Reviewing nanobody edits against a prophage antirepressor

The target is the prophage antirepressor of Rickettsia hoogstraalii, possibly a single domain of it: MEQNKLVVFGSKKIRRIWHAEEWYFSVVDIVEALTDSPTPRQYWGKVKQREFIDLQLSPIWIQLKLEAADGKKYATDCANTESLFRIIQSIPSPKAEPFKRWLAKVAEPRGTPLKY

The starting nanobody, numbered sequentially along its chain: DVQLVESGGGSVQAGGSLRLSCAASGKNFPILIMGWFRQAPGKEREGVAAGSFIRGKTYYADSVKGRFTVSLDNAENTVYLQMNSLKPEDTALYYCAALTIEVDDNGEEDFNFYWGQGTQVTVSS

Structure prediction before any mutation:
């Protein structure tokens, strides 16, 4: 039942959750890791706004409940690997290529995570 | 939380027209953008049209330009989609979407995205 729900890129912790037979990652945590923004929720919000008006916003993230620093679970925008590659295109960062390589490693299902 | 209520879907012959509406209700958060997305069976959801409440501008997918018109009613937090010259390719489940802004306790702007339940549009040849 419990999977490792935290992974690390550089010095930044990124939350993830196993959903629909694949890993989904907190988009805001990735934005923080890529940009070092002091306001990553606002950064992500402005990305969504731009993508909405460009009508390039397919429903590539979903709301999943993730644990926050206060120990409570909140609905959080989460995306799988395929969707994250699309999202990163909208986030200019010199860390993008190292991040893509890291993501491929941590998102790889090790066969069947639901083995008995 | 914000609830989106769509109406106006239905069946029509090719060349016909439909008008969709979507009203937002719930918490008193400002709405920045409302728009329409659609999903045909076996396809990804795609953007159709959107309107900005702040800037008053409208945006359209190339496939619907000249046929569809989005309009906004700021007083009612409502978006409309007038769909003319409908084609069988327009057959899809049409979703209303809204982007809101909320200022948290620390003064940080939080952007929240909401989907409606969808309303079916079926265009027969």
């Amino acid at each position: 039942m419990e999977q490792n729900k935290l992974v690390v890129f550089g010095s930044k912790k990124i939350r993830r959750i196993w959903h629909a037979e694949e890993w989904y990652f907190s988009v805001v945590d990735i934005v923080e890791a890529l940009t070092d923004s002091p306001t990553p929720r606002q950064y992500w919000g402005k990305v969504k706004q731009r993508e909405f008006i460009d009508l390039q916003l397919s429903p590539i993230w979903i709301q999943l409940k993730l644990e926050a620093a206060d120990g409570k679970k909140y609905a959080t925008d989460c995306a799988n690997t395929e969707s994250l590659f699309r999202i990163i295109q909208s986030i200019p960062s010199p860390k993008a290529e190292p991040f893509k390589r890291w993501l491929a490693k941590v998102a790889e299902p090790r066969g069947t995570p639901l083995k008995y | 939380d914000v609830q989106l209520v769509e109406s106006g879907g239905g069946s029509v012959q090719a060349g016909g027209s439909l008008r969709l509406s979507c009203a937002a209700s719930g918490k008193n958060f400002p709405i920045l953008i409302m728009g329409w997305f659609r999903q045909a069976p076996g396809k990804e959801r795609e953007g159709v049209a959107a309107g900005s409440f702040i800037r008053g501008k409208t945006y359209y997918a190339d496939s619907v330009k000249g046929r569809f018109t989005v309009s906004l009613d700021n007083a009612e937090n409502t978006v409309y989609l007038q769909m003319n010259s409908l084609k069988p390719e327009d057959t899809a489940l049409y979703y209303c979407a809204a982007l809101t802004i909320e200022v948290d306790d620390n003064g940080e702007e939080d952007f929240n995205f909401y989907w409606g339940q969808g309303t079916q549009v079926t265009v027969s040849s």

All structures and binding outcomes here come from computation, and none has been measured.

The first step gives the nanobody phenylalanine in place of both Ile33 and Tyr59, leucine in place of Asp104 and glutamate in place of Asp110. Computed binding goes down. Originally, Ile33 rests against target Gln49, Phe52 and Ile53, Tyr59 meets Ile53, and both aspartates form salt bridges with target Arg41. Leucine cannot pair with a charge, which may contribute, but the variant has no reliable placement to examine. The starting design remains the current lead.

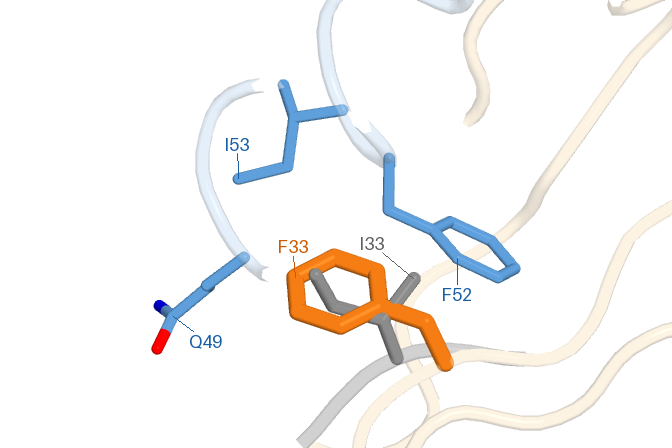
Phenylalanine (orange) in place of binder Ile33 (gray), with target Gln49, Phe52 and Ile53 (blue). In every panel, a dashed line is a polar contact in that particular model; the text counts only contacts that most of the models share.

With serine in place of Gly35 and aspartate in place of Glu109, the nanobody is predicted to bind far more weakly. Gly35 grazes target Phe52, and Glu109 hydrogen-bonds to target Gln42. Serine might crowd the ring, or the shorter aspartate fall out of reach; the new geometry is too uncertain to tell.

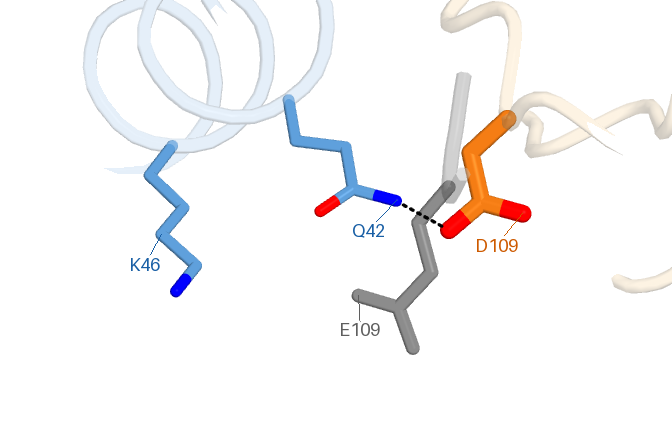
Aspartate in place of Glu109, near target Gln42 and Lys46.

Next come phenylalanine in place of Ile33, methionine in place of Arg55, glutamine in place of Glu108 and threonine in place of Phe111. The set is predicted to be neutral and is not kept. Phe33 retains isoleucine's partners, Met55 loses a faint contact with target Ile53, Gln108 hydrogen-bonds to target Arg41, and binder Leu32 gains target Gln49. Thr111 preserves the packing on target Gly45 and the backbone hydrogen bond to Lys48, so neither seems to require a ring.

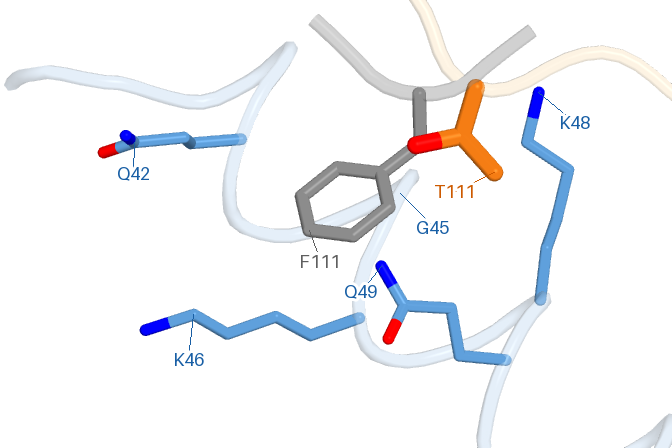
Threonine in place of Phe111, beside target Gly45, Lys46 and Lys48.

Valine in place of Ile33, lysine in place of Gly35, tyrosine in place of Glu108 and glutamine in place of Phe111 are together predicted to be strongly deleterious. No dependable complex emerges. One plausible cause is the long, charged lysine where only glycine adjoined target Phe52.

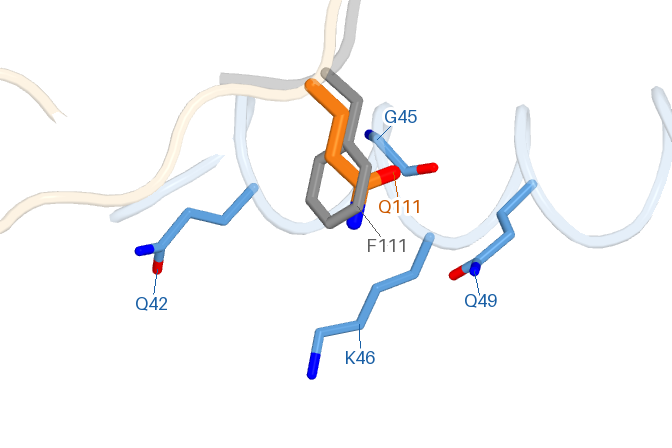
Glutamine in place of Phe111, with target Gln42, Gly45, Lys46 and Gln49.

Another step puts alanine in place of Leu99, lysine in place of Glu108, methionine in place of Glu109 and tyrosine in place of Phe111. Computed binding drops sharply. The new contacts are unresolved, but alanine would shrink Leu99's packing against target Lys48, Gln49 and Phe52, and lysine could repel target Arg41.

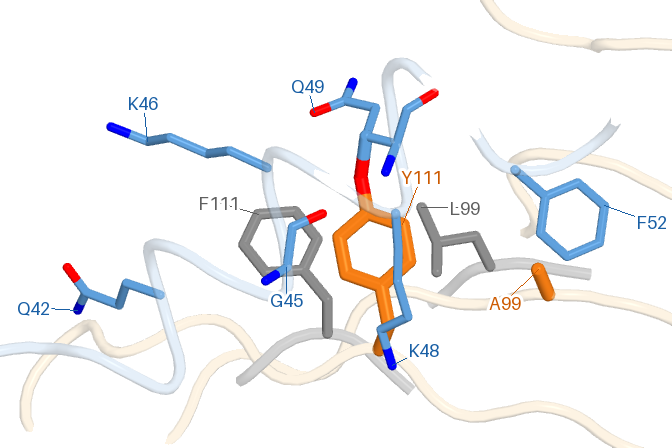
Tyrosine in place of Phe111 and alanine in place of Leu99, with target Gly45, Lys48, Gln49 and Phe52.

Given serine in place of Asp110 and isoleucine in place of Phe113, the nanobody is predicted to bind much more tightly and becomes the current lead. Both edits lie in CDR3, the third binding loop. Ser110 trades a salt bridge with target Arg41 for a hydrogen bond. Ile113 keeps target Phe52, Leu57 and Trp61 and adds Lys48, while framework residues Phe37 and Trp115 gain target Leu55 and Leu57, respectively. The smaller side chain may let this hydrophobic patch seat more closely, though neither edit is tested alone.

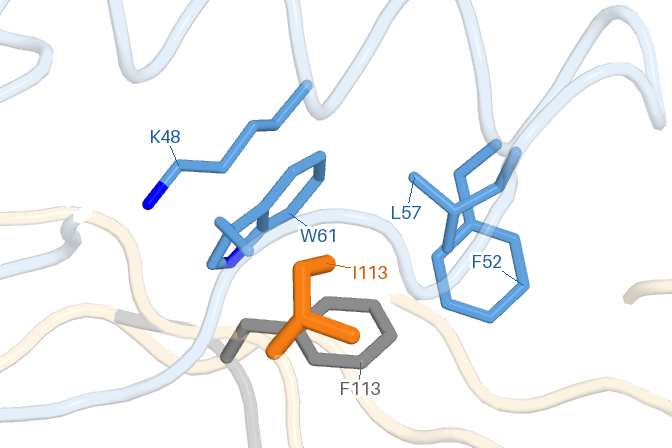
Isoleucine in place of Phe113, among target Lys48, Phe52, Leu57 and Trp61.

The current lead then receives arginine in place of both Ile33 and Ser110, isoleucine in place of Ala97 and valine in place of Asp104. Computed binding falls steeply. Ile33 and Ala97 both touch target Phe52, where charge or bulk may fit poorly, and Arg110 could repel target Arg41. Without a credible bound structure, these remain guesses.

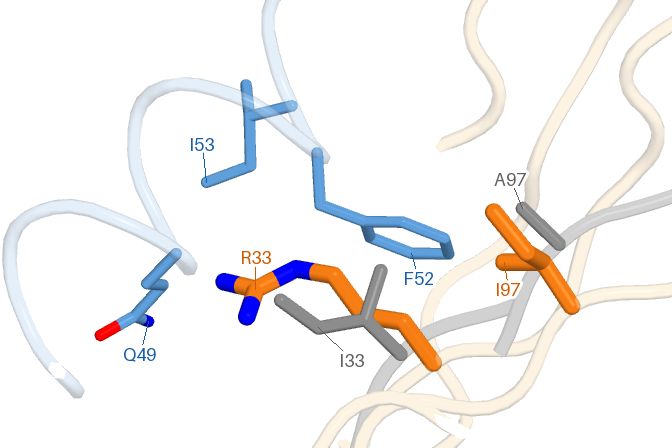
Arginine in place of Ile33 and isoleucine in place of Ala97, with target Gln49, Phe52 and Ile53.

The following step combines valine in place of Ile33, leucine in place of Met34, aspartate in place of Gly35 and methionine in place of Leu99. Much weaker binding is predicted. All the original residues border target Phe52. The variant cannot be placed reliably, but burying aspartate beside that ring would probably be costly.

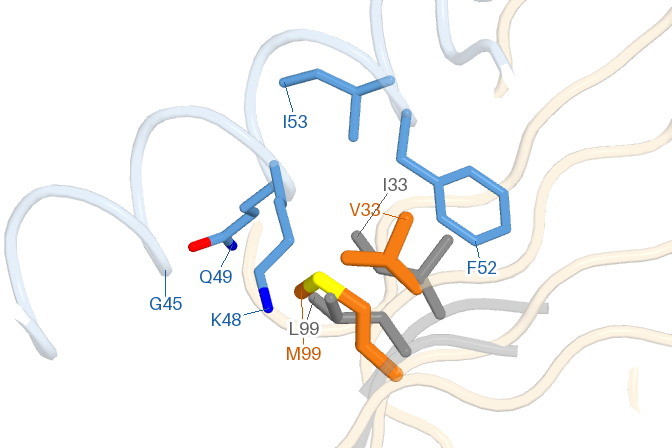
Methionine in place of Leu99 and valine in place of Ile33, overlaid on the earlier pose with target Gln49, Phe52 and Ile53.

Leucine in place of both Ala50 and Ala98, threonine in place of Phe111 and histidine in place of Asn112 send computed binding far down. No convincing arrangement results. Threonine was tolerated earlier in different company, so suspicion falls more on crowding at target Phe52, which both alanines adjoin, or on replacing Asn112, which brushes target Lys48 and Gln63.

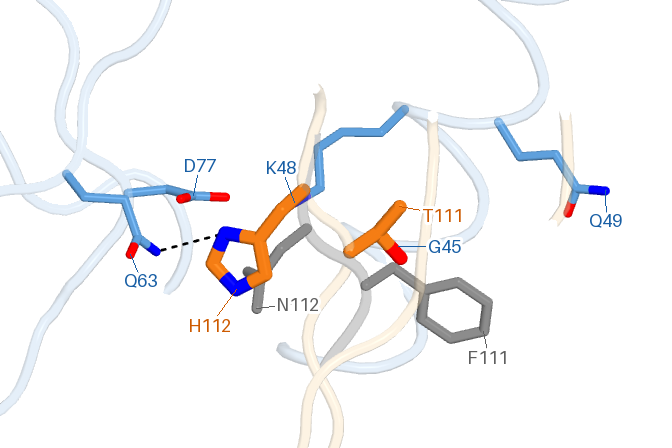
Threonine in place of Phe111 and histidine in place of Asn112, with target Gly45, Lys48 and Gln63.

Pairing arginine in place of Ile33 with asparagine in place of Leu99 is predicted to be highly deleterious. Both original side chains lie against target Phe52. Although the new contacts are uncertain, the result suggests that this ring prefers nonpolar neighbours.

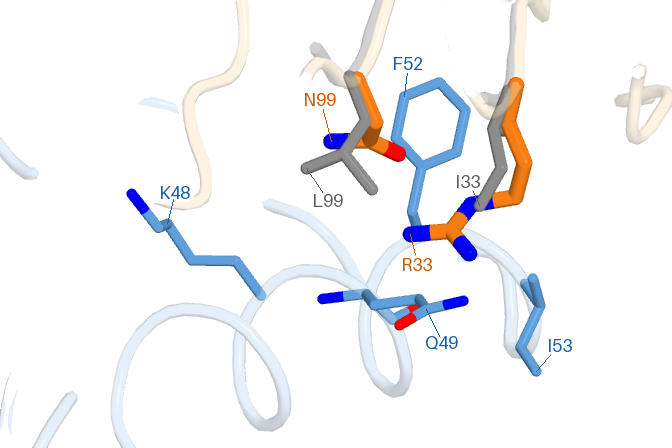
Arginine in place of Ile33 and asparagine in place of Leu99, superimposed on the earlier pose with target Gln49, Phe52 and Ile53.

With arginine in place of Ala98, tyrosine in place of Leu99, alanine in place of Ser110 and lysine in place of Asn112, computed binding goes down heavily. The complex is poorly defined. Alanine cannot keep serine's side-chain hydrogen bonding near target Arg41, tyrosine may overfill the space beside target Phe52, and lysine could repel target Lys48.

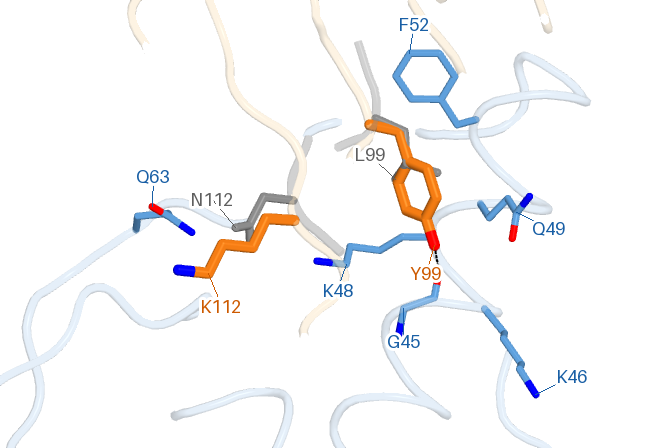
Tyrosine in place of Leu99 and lysine in place of Asn112, with target Lys48, Phe52 and Gln63.

Next are leucine in place of Ile31, aspartate in place of Ser52, arginine in place of Asn106 and tryptophan in place of Phe111. This variant is predicted to bind more tightly and becomes the current lead. Binder positions 31 and 52 make no lasting target contact before or after. Arg106 newly reaches target Tyr74, despite sitting near the like charge of target Arg41. Trp111 keeps target Gly45 and the backbone hydrogen bond to Lys48, and its larger ring extends to Lys46. The added packing may explain the gain, but no edit is isolated.

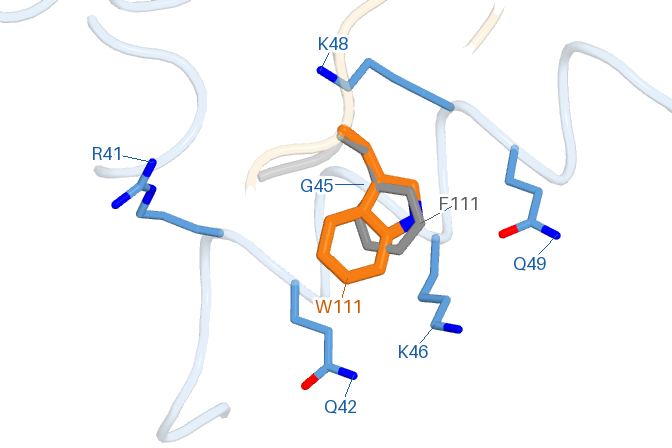
Tryptophan in place of Phe111, beside target Gly45, Lys46 and Lys48.

That lead takes leucine in place of Tyr59, phenylalanine in place of Ala97, lysine in place of Asn112 and tyrosine in place of Ile113, and is predicted to bind far more weakly. Ala97 and Ile113 share target Phe52, so adding rings at both may overcrowd it, though no trustworthy structure confirms this.

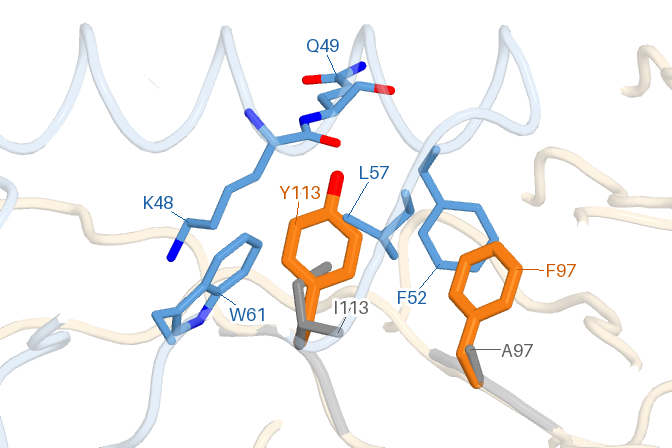
Tyrosine in place of Ile113 and phenylalanine in place of Ala97, laid over the earlier pose with target Phe52, Leu57 and Trp61.

Proline in place of Ile33, threonine in place of Arg106, isoleucine in place of Glu109 and alanine in place of Ser110 greatly reduce computed binding. The new interface is undetermined. Proline could distort the first binding loop where it meets target Phe52 and Ile53, and threonine may not reach target Tyr74. Binder Glu109 and Ser110 only skim target Arg41 in the current lead, so their contacts explain little.

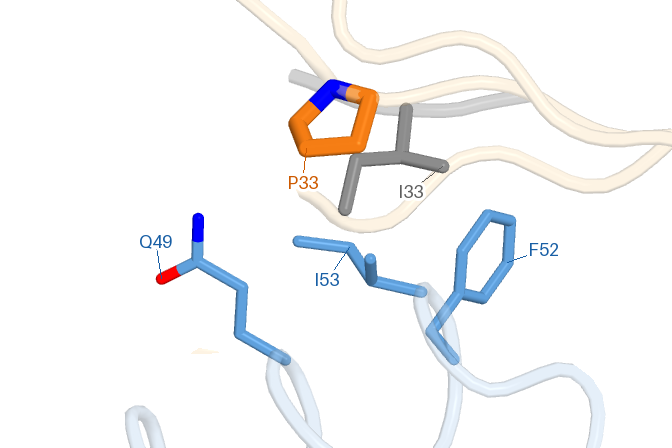
Proline in place of Ile33, near target Gln49, Phe52 and Ile53.

A step with glutamate in place of Met34, isoleucine in place of Tyr59, phenylalanine in place of Ala98 and aspartate in place of Ile113 is predicted to be severely deleterious, and the current lead stands. The variant finds no secure position. Aspartate seems especially ill suited to replace isoleucine against target Phe52, Leu57 and Trp61, even with target Lys48 nearby.

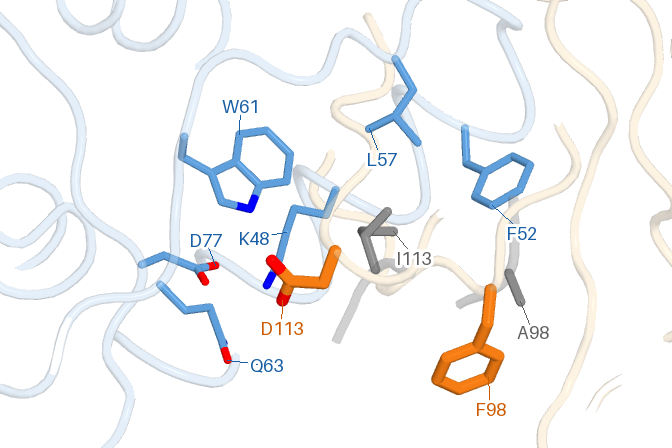
Aspartate in place of Ile113 and phenylalanine in place of Ala98, mapped onto the earlier pose with target Lys48, Phe52, Leu57 and Trp61.

The best design carries Leu31, Asp52, Arg106, Ser110, Trp111 and Ile113, has a confidently modelled interface, and is predicted to bind much more tightly than the start: DVQLVESGGGSVQAGGSLRLSCAASGKNFPLLIMGWFRQAPGKEREGVAAGDFIRGKTYYADSVKGRFTVSLDNAENTVYLQMNSLKPEDTALYYCAALTIEVDDRGEESWNIYWGQGTQVTVSS

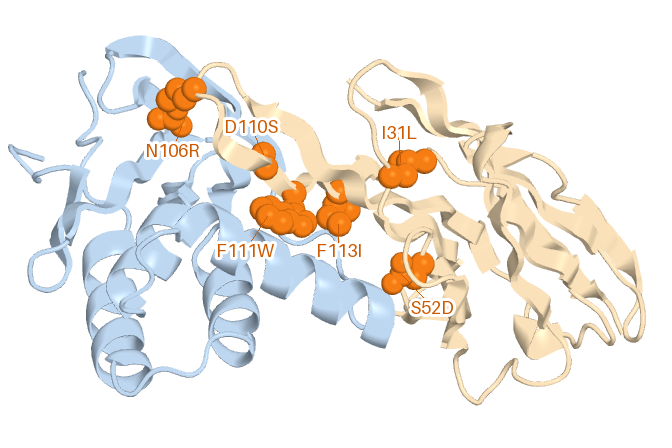
The whole final complex, with the target pale blue, the binder pale orange and side chains that differ from the start as orange spheres.

The predictions favor a close, nonpolar enclosure for target Phe52, built from binder Ile33, Phe37, Ala50, Ala97, Leu99 and Ile113. Positions 50 and 97 appear best left small, as does Gly35, while a medium aliphatic side chain suits 113. Binder Tyr59 extends the packing to target Ile53, and Trp115 to target Leu57 and Pro59. At 111, the best design lays a broad ring over target Gly45 and Lys46 and keeps the backbone hydrogen bond to Lys48.

At the rim, the predictions favor acids facing the target's arginines: binder Asp104 and Glu108 pair with Arg41, and framework Glu44 with Arg86. A small polar residue suffices at binder position 110, and Arg106 is accommodated against target Tyr74. The main things to avoid appear to be charge, lost packing or overcrowding around target Phe52. Every step changes several residues together, so each of these preferences remains an inference.